The target is antibiotic biosynthesis monooxygenase from Ilumatobacter sp.

Target sequence: MSKISLIAKITAADGKSTDLRDALGRLVAAADEEDGLEVYSAHAANDEPGTFYFFELYRDGDALSTHGQSEAMKAAMAAVGECLGGAPELTMMTPVVAKGLDL

Starting minibinder: MSRRERRRERLERYLENDFLRFWYPMLAAFYRRLARDGEDEDRVLDRLEESMERIADRVERALRQ

All structures and outcomes here are computed predictions, and none has been tested experimentally.

## Mutant 1

Q: What does D18G, in the binder's second helix, do to the starting design?

A: The modelled interface improves, and this mutant becomes the baseline. Binder Asp18 only grazes target Ser65, whereas Gly18 hydrogen-bonds through its backbone to the Ser65 backbone and to target Gln69. Binder Asn17 and Phe19 also gain contacts. Removing the side chain probably lets the two main chains approach more closely.

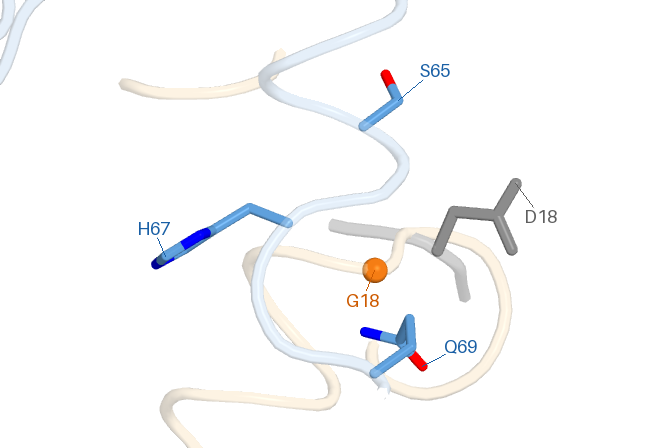
D18G beside target Ser65, His67 and Gln69, with the old side chain gray, the new residue orange and the target's residues blue. These views use one predicted model apiece and draw its polar contacts as dashes; the description keeps to bonds found in a majority of the models.

## Mutant 2

Q: How does W23M/P25I, further along that helix, compare with the baseline?

A: It is predicted to bind better, and both substitutions are kept. Binder Pro25 has no stable contact in the baseline, while Ile25 lies against target Lys74 and Ala78. Met23 gives up the tryptophan's contacts with target Ala8, Met77, Pro88 and Leu90. Replacing a proline within a helix may outweigh that loss, but neither substitution is tested alone.

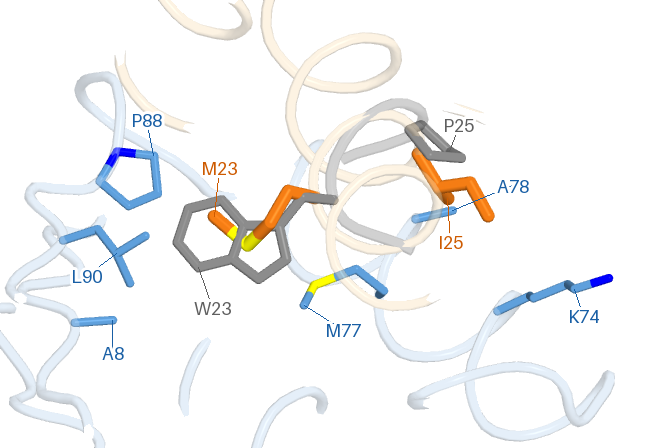
W23M/P25I with target Ala8, Lys74, Met77, Ala78, Pro88 and Leu90.

## Mutant 3

Q: What happens when F30K puts a charged chain in place of a ring?

A: The substitution is computed to be unfavorable and is dropped. Binder Phe30 covers target Gly81, Leu84, Gly85 and Gly86. Lys30 adds a backbone hydrogen bond with Gly81 but loses Gly85. Glycines leave the main chain exposed, and a flat ring probably suits that surface better than a flexible, charged chain.

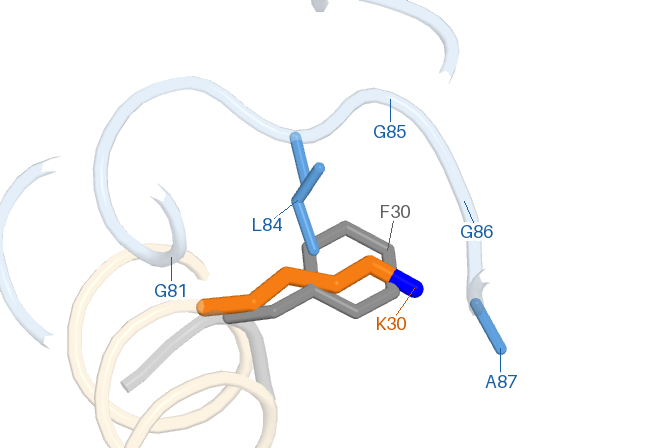
F30K with target Gly81 and Leu84 through Ala87.

## Mutant 4

Q: What is the effect of R21T in the second helix?

A: Predicted binding is about the same, so the baseline stands. Binder Arg21 hydrogen-bonds to target Gln69 but sits near the positive charge of target Lys74. Thr21 sheds both the bond and the repulsion, and the two effects may cancel.

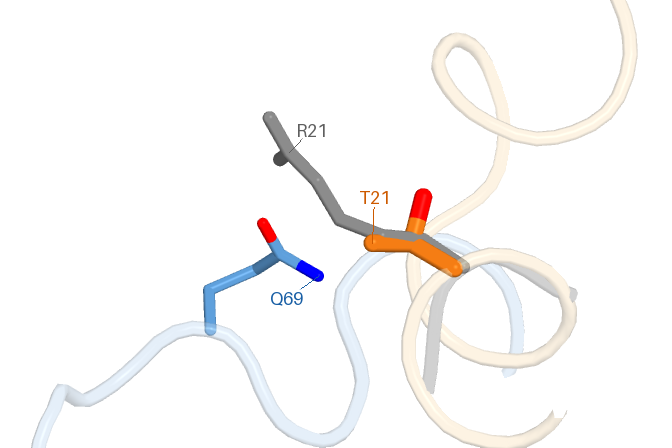
R21T beside target Gln69.

## Mutant 5

Q: How does F22L/R33L/S51H/L63V, spanning the second and third helices, fare?

A: The modelled interface is about as good as before, and nothing is kept. Binder Leu22 retains the phenylalanine's contacts with target His67, Gly68, Met73 and Met77, trading target Leu27 for Lys74. Leu33 loses the arginine's hydrogen bonds to the backbone of target Glu82 and Leu84. His51 settles against target Ala87, while Val63 no longer reaches target Leu64. Gains and losses may balance.

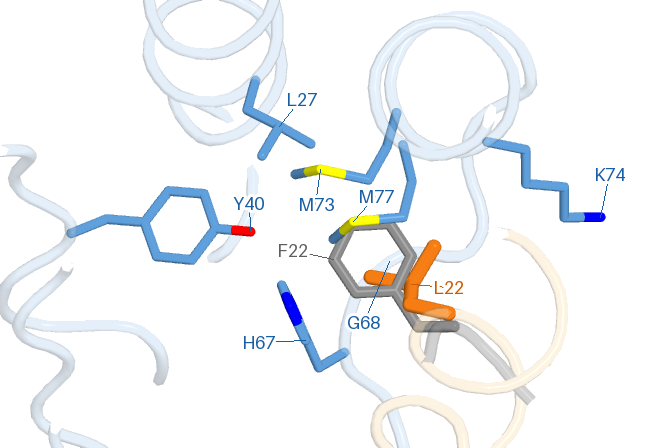
F22L among target Leu27, His67, Gly68, Met73, Lys74 and Met77.

## Mutant 6

Q: What follows from R21K/A29W/S51D/L63I?

A: This mutant is expected to be a weaker binder and is set aside. Binder Lys21 loses the bond to target Gln69 while keeping a positive charge near target Lys74. Trp29 adds contact with target Glu82, Asp51 meets target Ala87, and Ile63 loses target Gly61. Binder Ile25 also comes away from target Lys74 and Ala78. The bulky tryptophan one turn away may displace it, though the cause is not isolated.

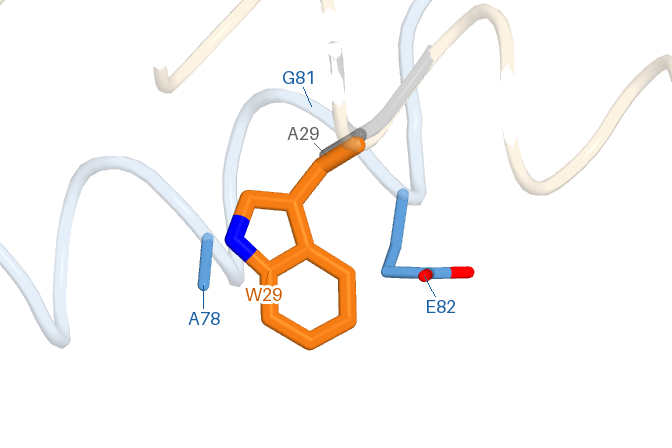
A29W with target Ala78, Gly81 and Glu82.

## Mutant 7

Q: What does F19N/R21N/F22L/M26G, all in the second helix, do?

A: It is computed to be roughly neutral, and the baseline stays. Binder Asn19 loses the ring's contacts with target Leu6 and Leu90. Gly26 gives up most of the methionine's contact with target Met77, Val80, Leu84 and Pro88. Asn21 removes the repulsion with target Lys74 along with the bond to Gln69, and Leu22 keeps most of its predecessor's neighbors. The contacts do not explain why so much lost packing costs so little.

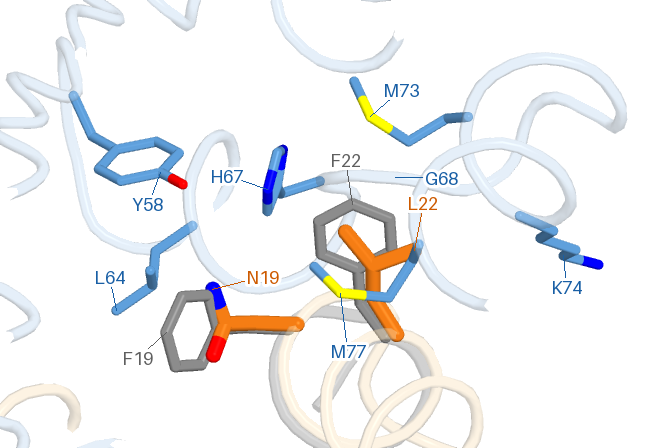
F19N/F22L with target Leu64, His67, Gly68, Met73, Lys74 and Met77.

## Mutant 8

Q: How does the interface respond to L27E on the binder?

A: It deteriorates in the model, so the leucine stays. Binder Leu27 rests on target Ala87, whereas Glu27 meets target Pro88. Neither nonpolar side chain can pair with a carboxylate, so the glutamate probably loses contact with water for little return.

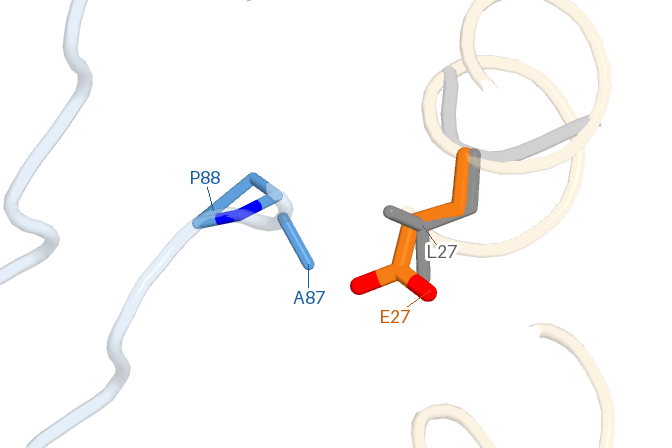
L27E beside target Ala87 and Pro88.

## Mutant 9

Q: What is the outcome of G18T/F22Q/M26W/I55M?

A: The mutant is predicted to bind far worse and is discarded. Binder Thr18 keeps the backbone bond to target Ser65 and adds nearby contacts, Gln22 touches only target Met77, and Met55 stays on target Leu90. Trp26 retains the methionine's partners and reaches target Ile10, while binder Ile25 loses target Lys74 and Ala78. Extra bulk at 18 or 26 may shift the helix, but no single substitution can be blamed.

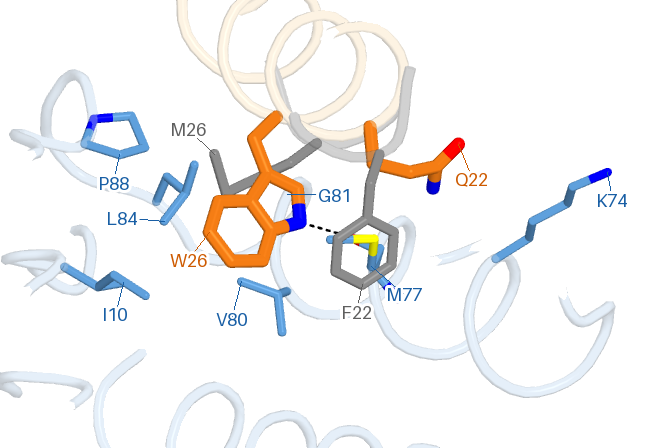
F22Q/M26W with target Ile10, Met77, Val80, Leu84 and Pro88.

## Mutant 10

Q: Where does R33Y/L63I leave the design?

A: The modelled interface deteriorates sharply, and the baseline is retained. Binder Arg33 lies along target Lys16 and Glu82 and hydrogen-bonds to the backbone of Glu82 and Leu84. Tyr33 makes no lasting contact, and the salt bridge from binder Arg36 to Glu82 also disappears. Ile63 preserves the contacts with target Gly61 and Leu64, making the tyrosine the likelier cause. Since Leu33 is tolerated in mutant 5, the missing backbone bonds are probably only part of the reason.

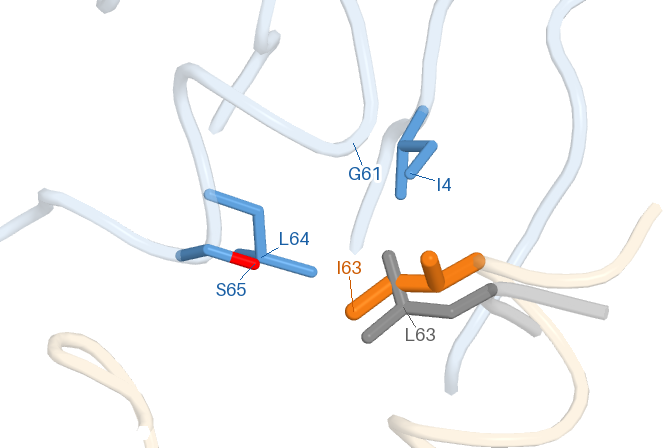
L63I with target Ile4, Gly61, Leu64 and Ser65.

## Mutant 11

Q: What does F30P do within the second helix?

A: It is expected to hurt badly and is not kept. Binder Pro30 only skims target Gly81 and Leu84, leaving the glycine-rich loop largely uncovered. Binder Phe22 and Ile25 lose contacts too. Proline cannot donate a helical backbone hydrogen bond, so a distorted helix may spread the damage.

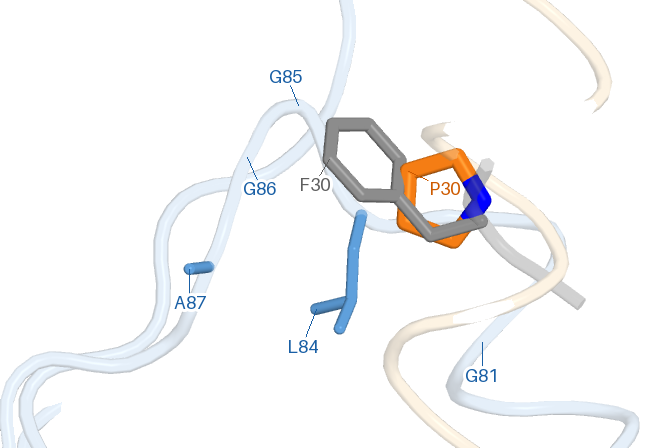
F30P with target Gly81, Leu84, Gly85 and Gly86.

## Mutant 12

Q: How does F22Q behave on its own?

A: It is computed to be favorable and joins the baseline. Binder Gln22 stays against target His67, Gly68 and Met77, loses target Leu27 and Met73, and adds a hydrogen bond to the Gly68 backbone. An amide can satisfy a polar backbone group as a phenyl ring cannot, which plausibly explains the gain. The same substitution is part of mutant 9, showing how a combination can conceal a useful change.

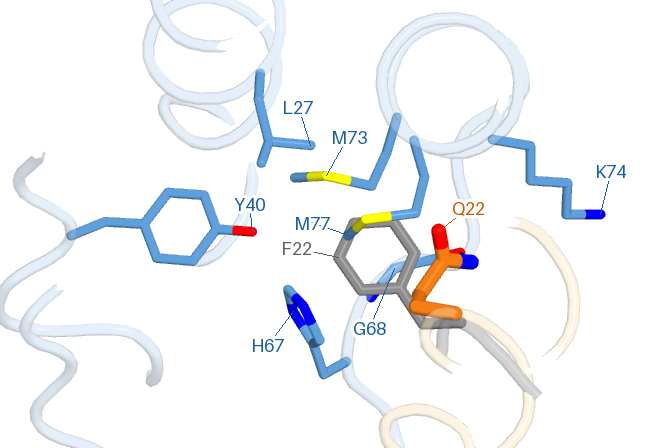
F22Q among target Leu27, His67, Gly68, Met73 and Met77.

## Mutant 13

Q: What comes of M26R, in the middle of the second helix?

A: A much weaker binder is expected, so Met26 stays. The methionine nestles among target Met77, Val80, Leu84 and Pro88. Arg26 hydrogen-bonds to target Tyr40 but keeps only Met77 from that group, and binder Gln22 loses its bond to target Gly68. Because glycine is tolerated here in mutant 7, a large charged group in a nonpolar pocket seems a likelier cause than lost packing alone.

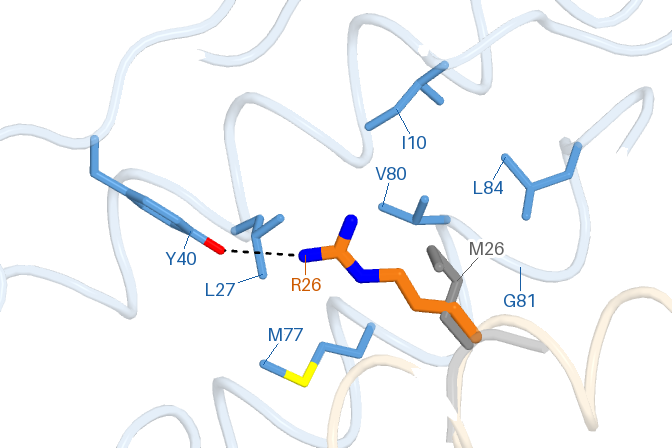
M26R with target Tyr40, Met77, Val80 and Leu84.

## Mutant 14

Q: How does N17E/F19L, where a loop leads into the second helix, fare?

A: It is predicted to bind worse and is dropped. Binder Glu17 loses the asparagine's hydrogen bond to target Ser65. Leu19 holds on to target Leu64 and His67 but falls short of Leu6 and Leu90. Either change could matter, although mutant 7 loses those same ring contacts with little net effect.

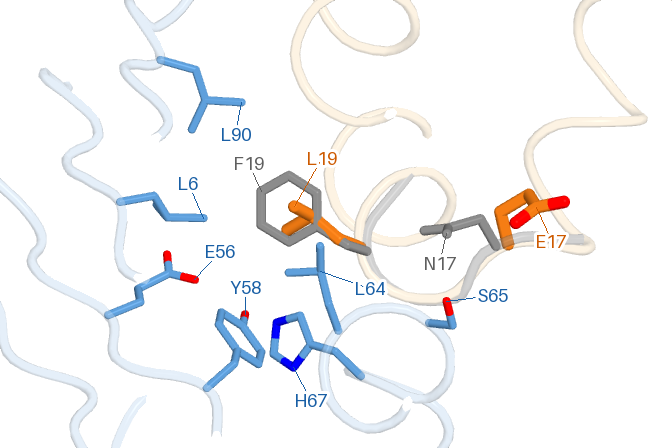
N17E/F19L with target Leu6, Leu64, Ser65, His67 and Leu90.

## Mutant 15

Q: What is the effect of Q22P/R33H?

A: The pair is computed to be strongly unfavorable, and neither is kept. Binder Pro22 retains only target Met77, losing the bond to Gly68. His33 touches target Glu82 without the arginine's backbone bonds. Binder Asn17 and Phe19 also lose hydrogen bonds to the target, which suggests that proline disturbs the start of the helix, though the two effects cannot be separated.

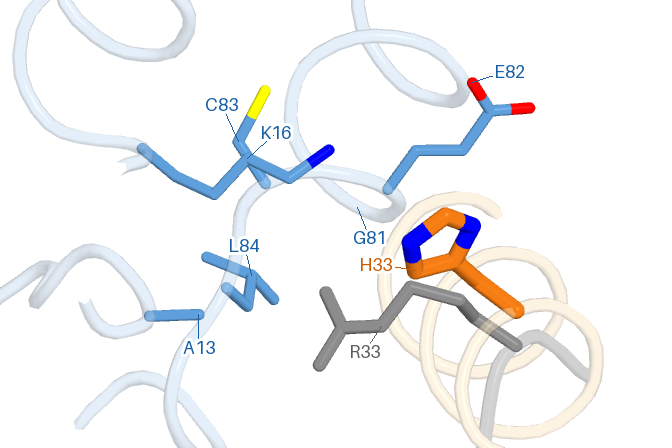
R33H with target Lys16, Glu82 and Leu84.

## Mutant 16

Q: What happens when F30Y adds a hydroxyl to the ring?

A: Predicted binding hardly changes, and the baseline stands. Binder Tyr30 covers target Gly81, Leu84, Gly85 and Gly86 as phenylalanine does, and adds a hydrogen bond to the Gly86 backbone. That bond may merely replace one to water, or be offset by a new close approach between the positive charges of binder Arg33 and target Lys16.

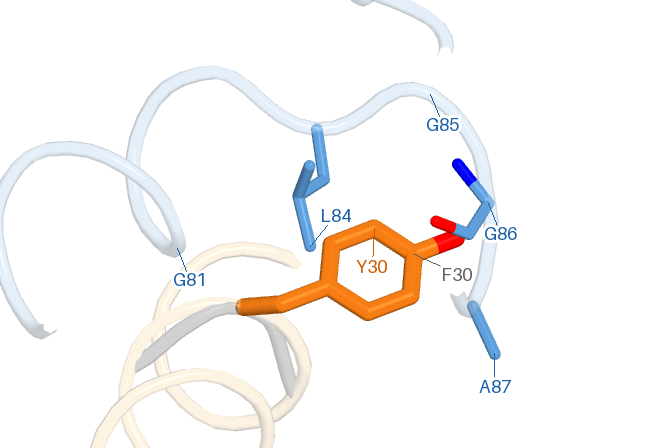
F30Y with target Gly81, Leu84, Gly85 and Gly86.

## Mutant 17

Q: How does R21E/F30Y/S51D/R58L compare with the baseline?

A: It is expected to be a stronger binder, and all four substitutions are carried forward. Binder Glu21 turns the repulsion with target Lys74 into a salt bridge. Tyr30 preserves the ring's contacts, Asp51 sits against target Ala87, and Leu58 gives up the arginine's hydrogen bond to the backbone of target Leu90. With F30Y about neutral alone, the charge reversal is a plausible source of the gain, but it is not isolated.

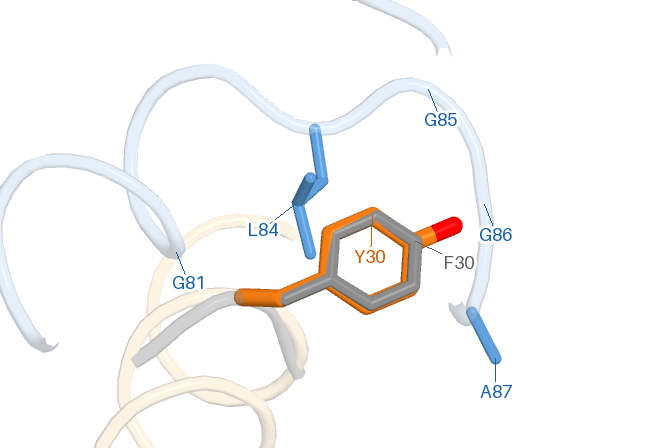
F30Y beside target Gly81 and Leu84 through Ala87.

## Mutant 18

Q: What does R7L do in the binder's first helix?

A: It is expected neither to help nor to hurt, and is not adopted. Neither Arg7 nor Leu7 makes sustained contact with the target, so the change in chemistry probably has nothing to act on.

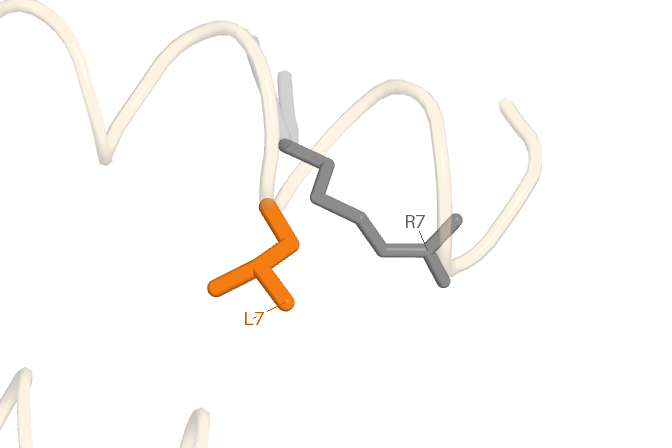
R7L, with no target residue near enough to be drawn.

## Mutant 19

Q: What does E41A do in the binder's third helix?

A: The modelled interface is essentially unchanged, and Glu41 stays. Both glutamate and alanine lack a stable target partner here, which fits the neutral result.

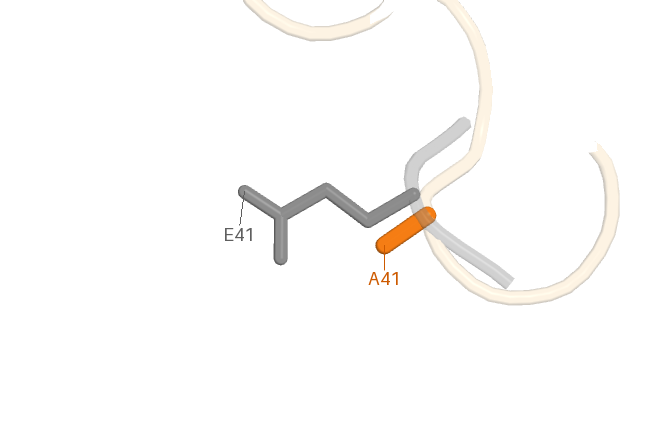
E41A, with no target residue within drawing range.

## What the target wants

The best design is mutant 17, which carries D18G/R21E/F22Q/W23M/P25I/F30Y/S51D/R58L and is predicted to bind far better than the start, with a confidently modelled interface.

Final sequence: MSRRERRRERLERYLENGFLEQMYIMLAAYYRRLARDGEDEDRVLDRLEEDMERIADLVERALRQ

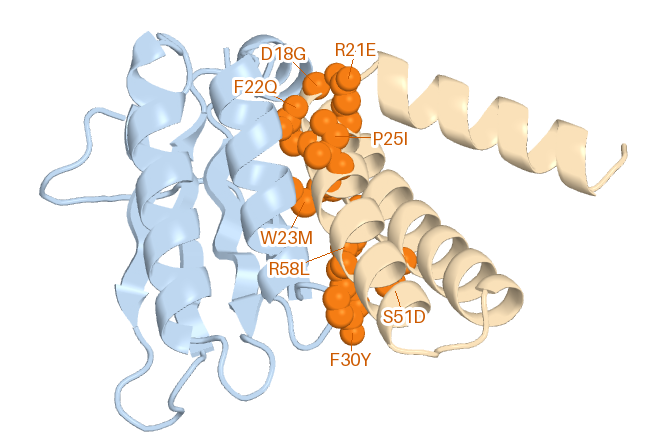
The final complex, with the target pale blue, the binder pale orange and side chains that differ from the start as orange spheres.

The predictions favor a binder whose second helix carries most of the interface. Near its beginning, they favor Gly18 for a close backbone approach to target Ser65, flanked by binder Asn17 and Phe19, and Gln22 for a hydrogen bond to target Gly68. D18G and F22Q are the gains shown in isolation. An acidic residue at binder position 21, facing target Lys74, and the binder's nonpolar Met23 and Ile25 are supported only in combinations.

Further along, the predictions favor methionine at binder position 26 in the nonpolar pocket, leucine at 27, and a flat ring, phenylalanine or tyrosine, at 30 over the target's glycine-rich loop. The best design keeps a small Ala29, with Arg33 and Arg36 engaging target Glu82. From the third helix, binder Ile55, Val59, Ala62 and Leu63 add nonpolar contacts with target Leu90, Met92, Gly61 and Leu64.

The changes to avoid, by these predictions, are arginine at binder position 26, glutamate at 27, and lysine or proline at 30. Proline at 22, tryptophan at 26 or 29, and tyrosine or histidine at 33 also look risky, though each appears only alongside other substitutions.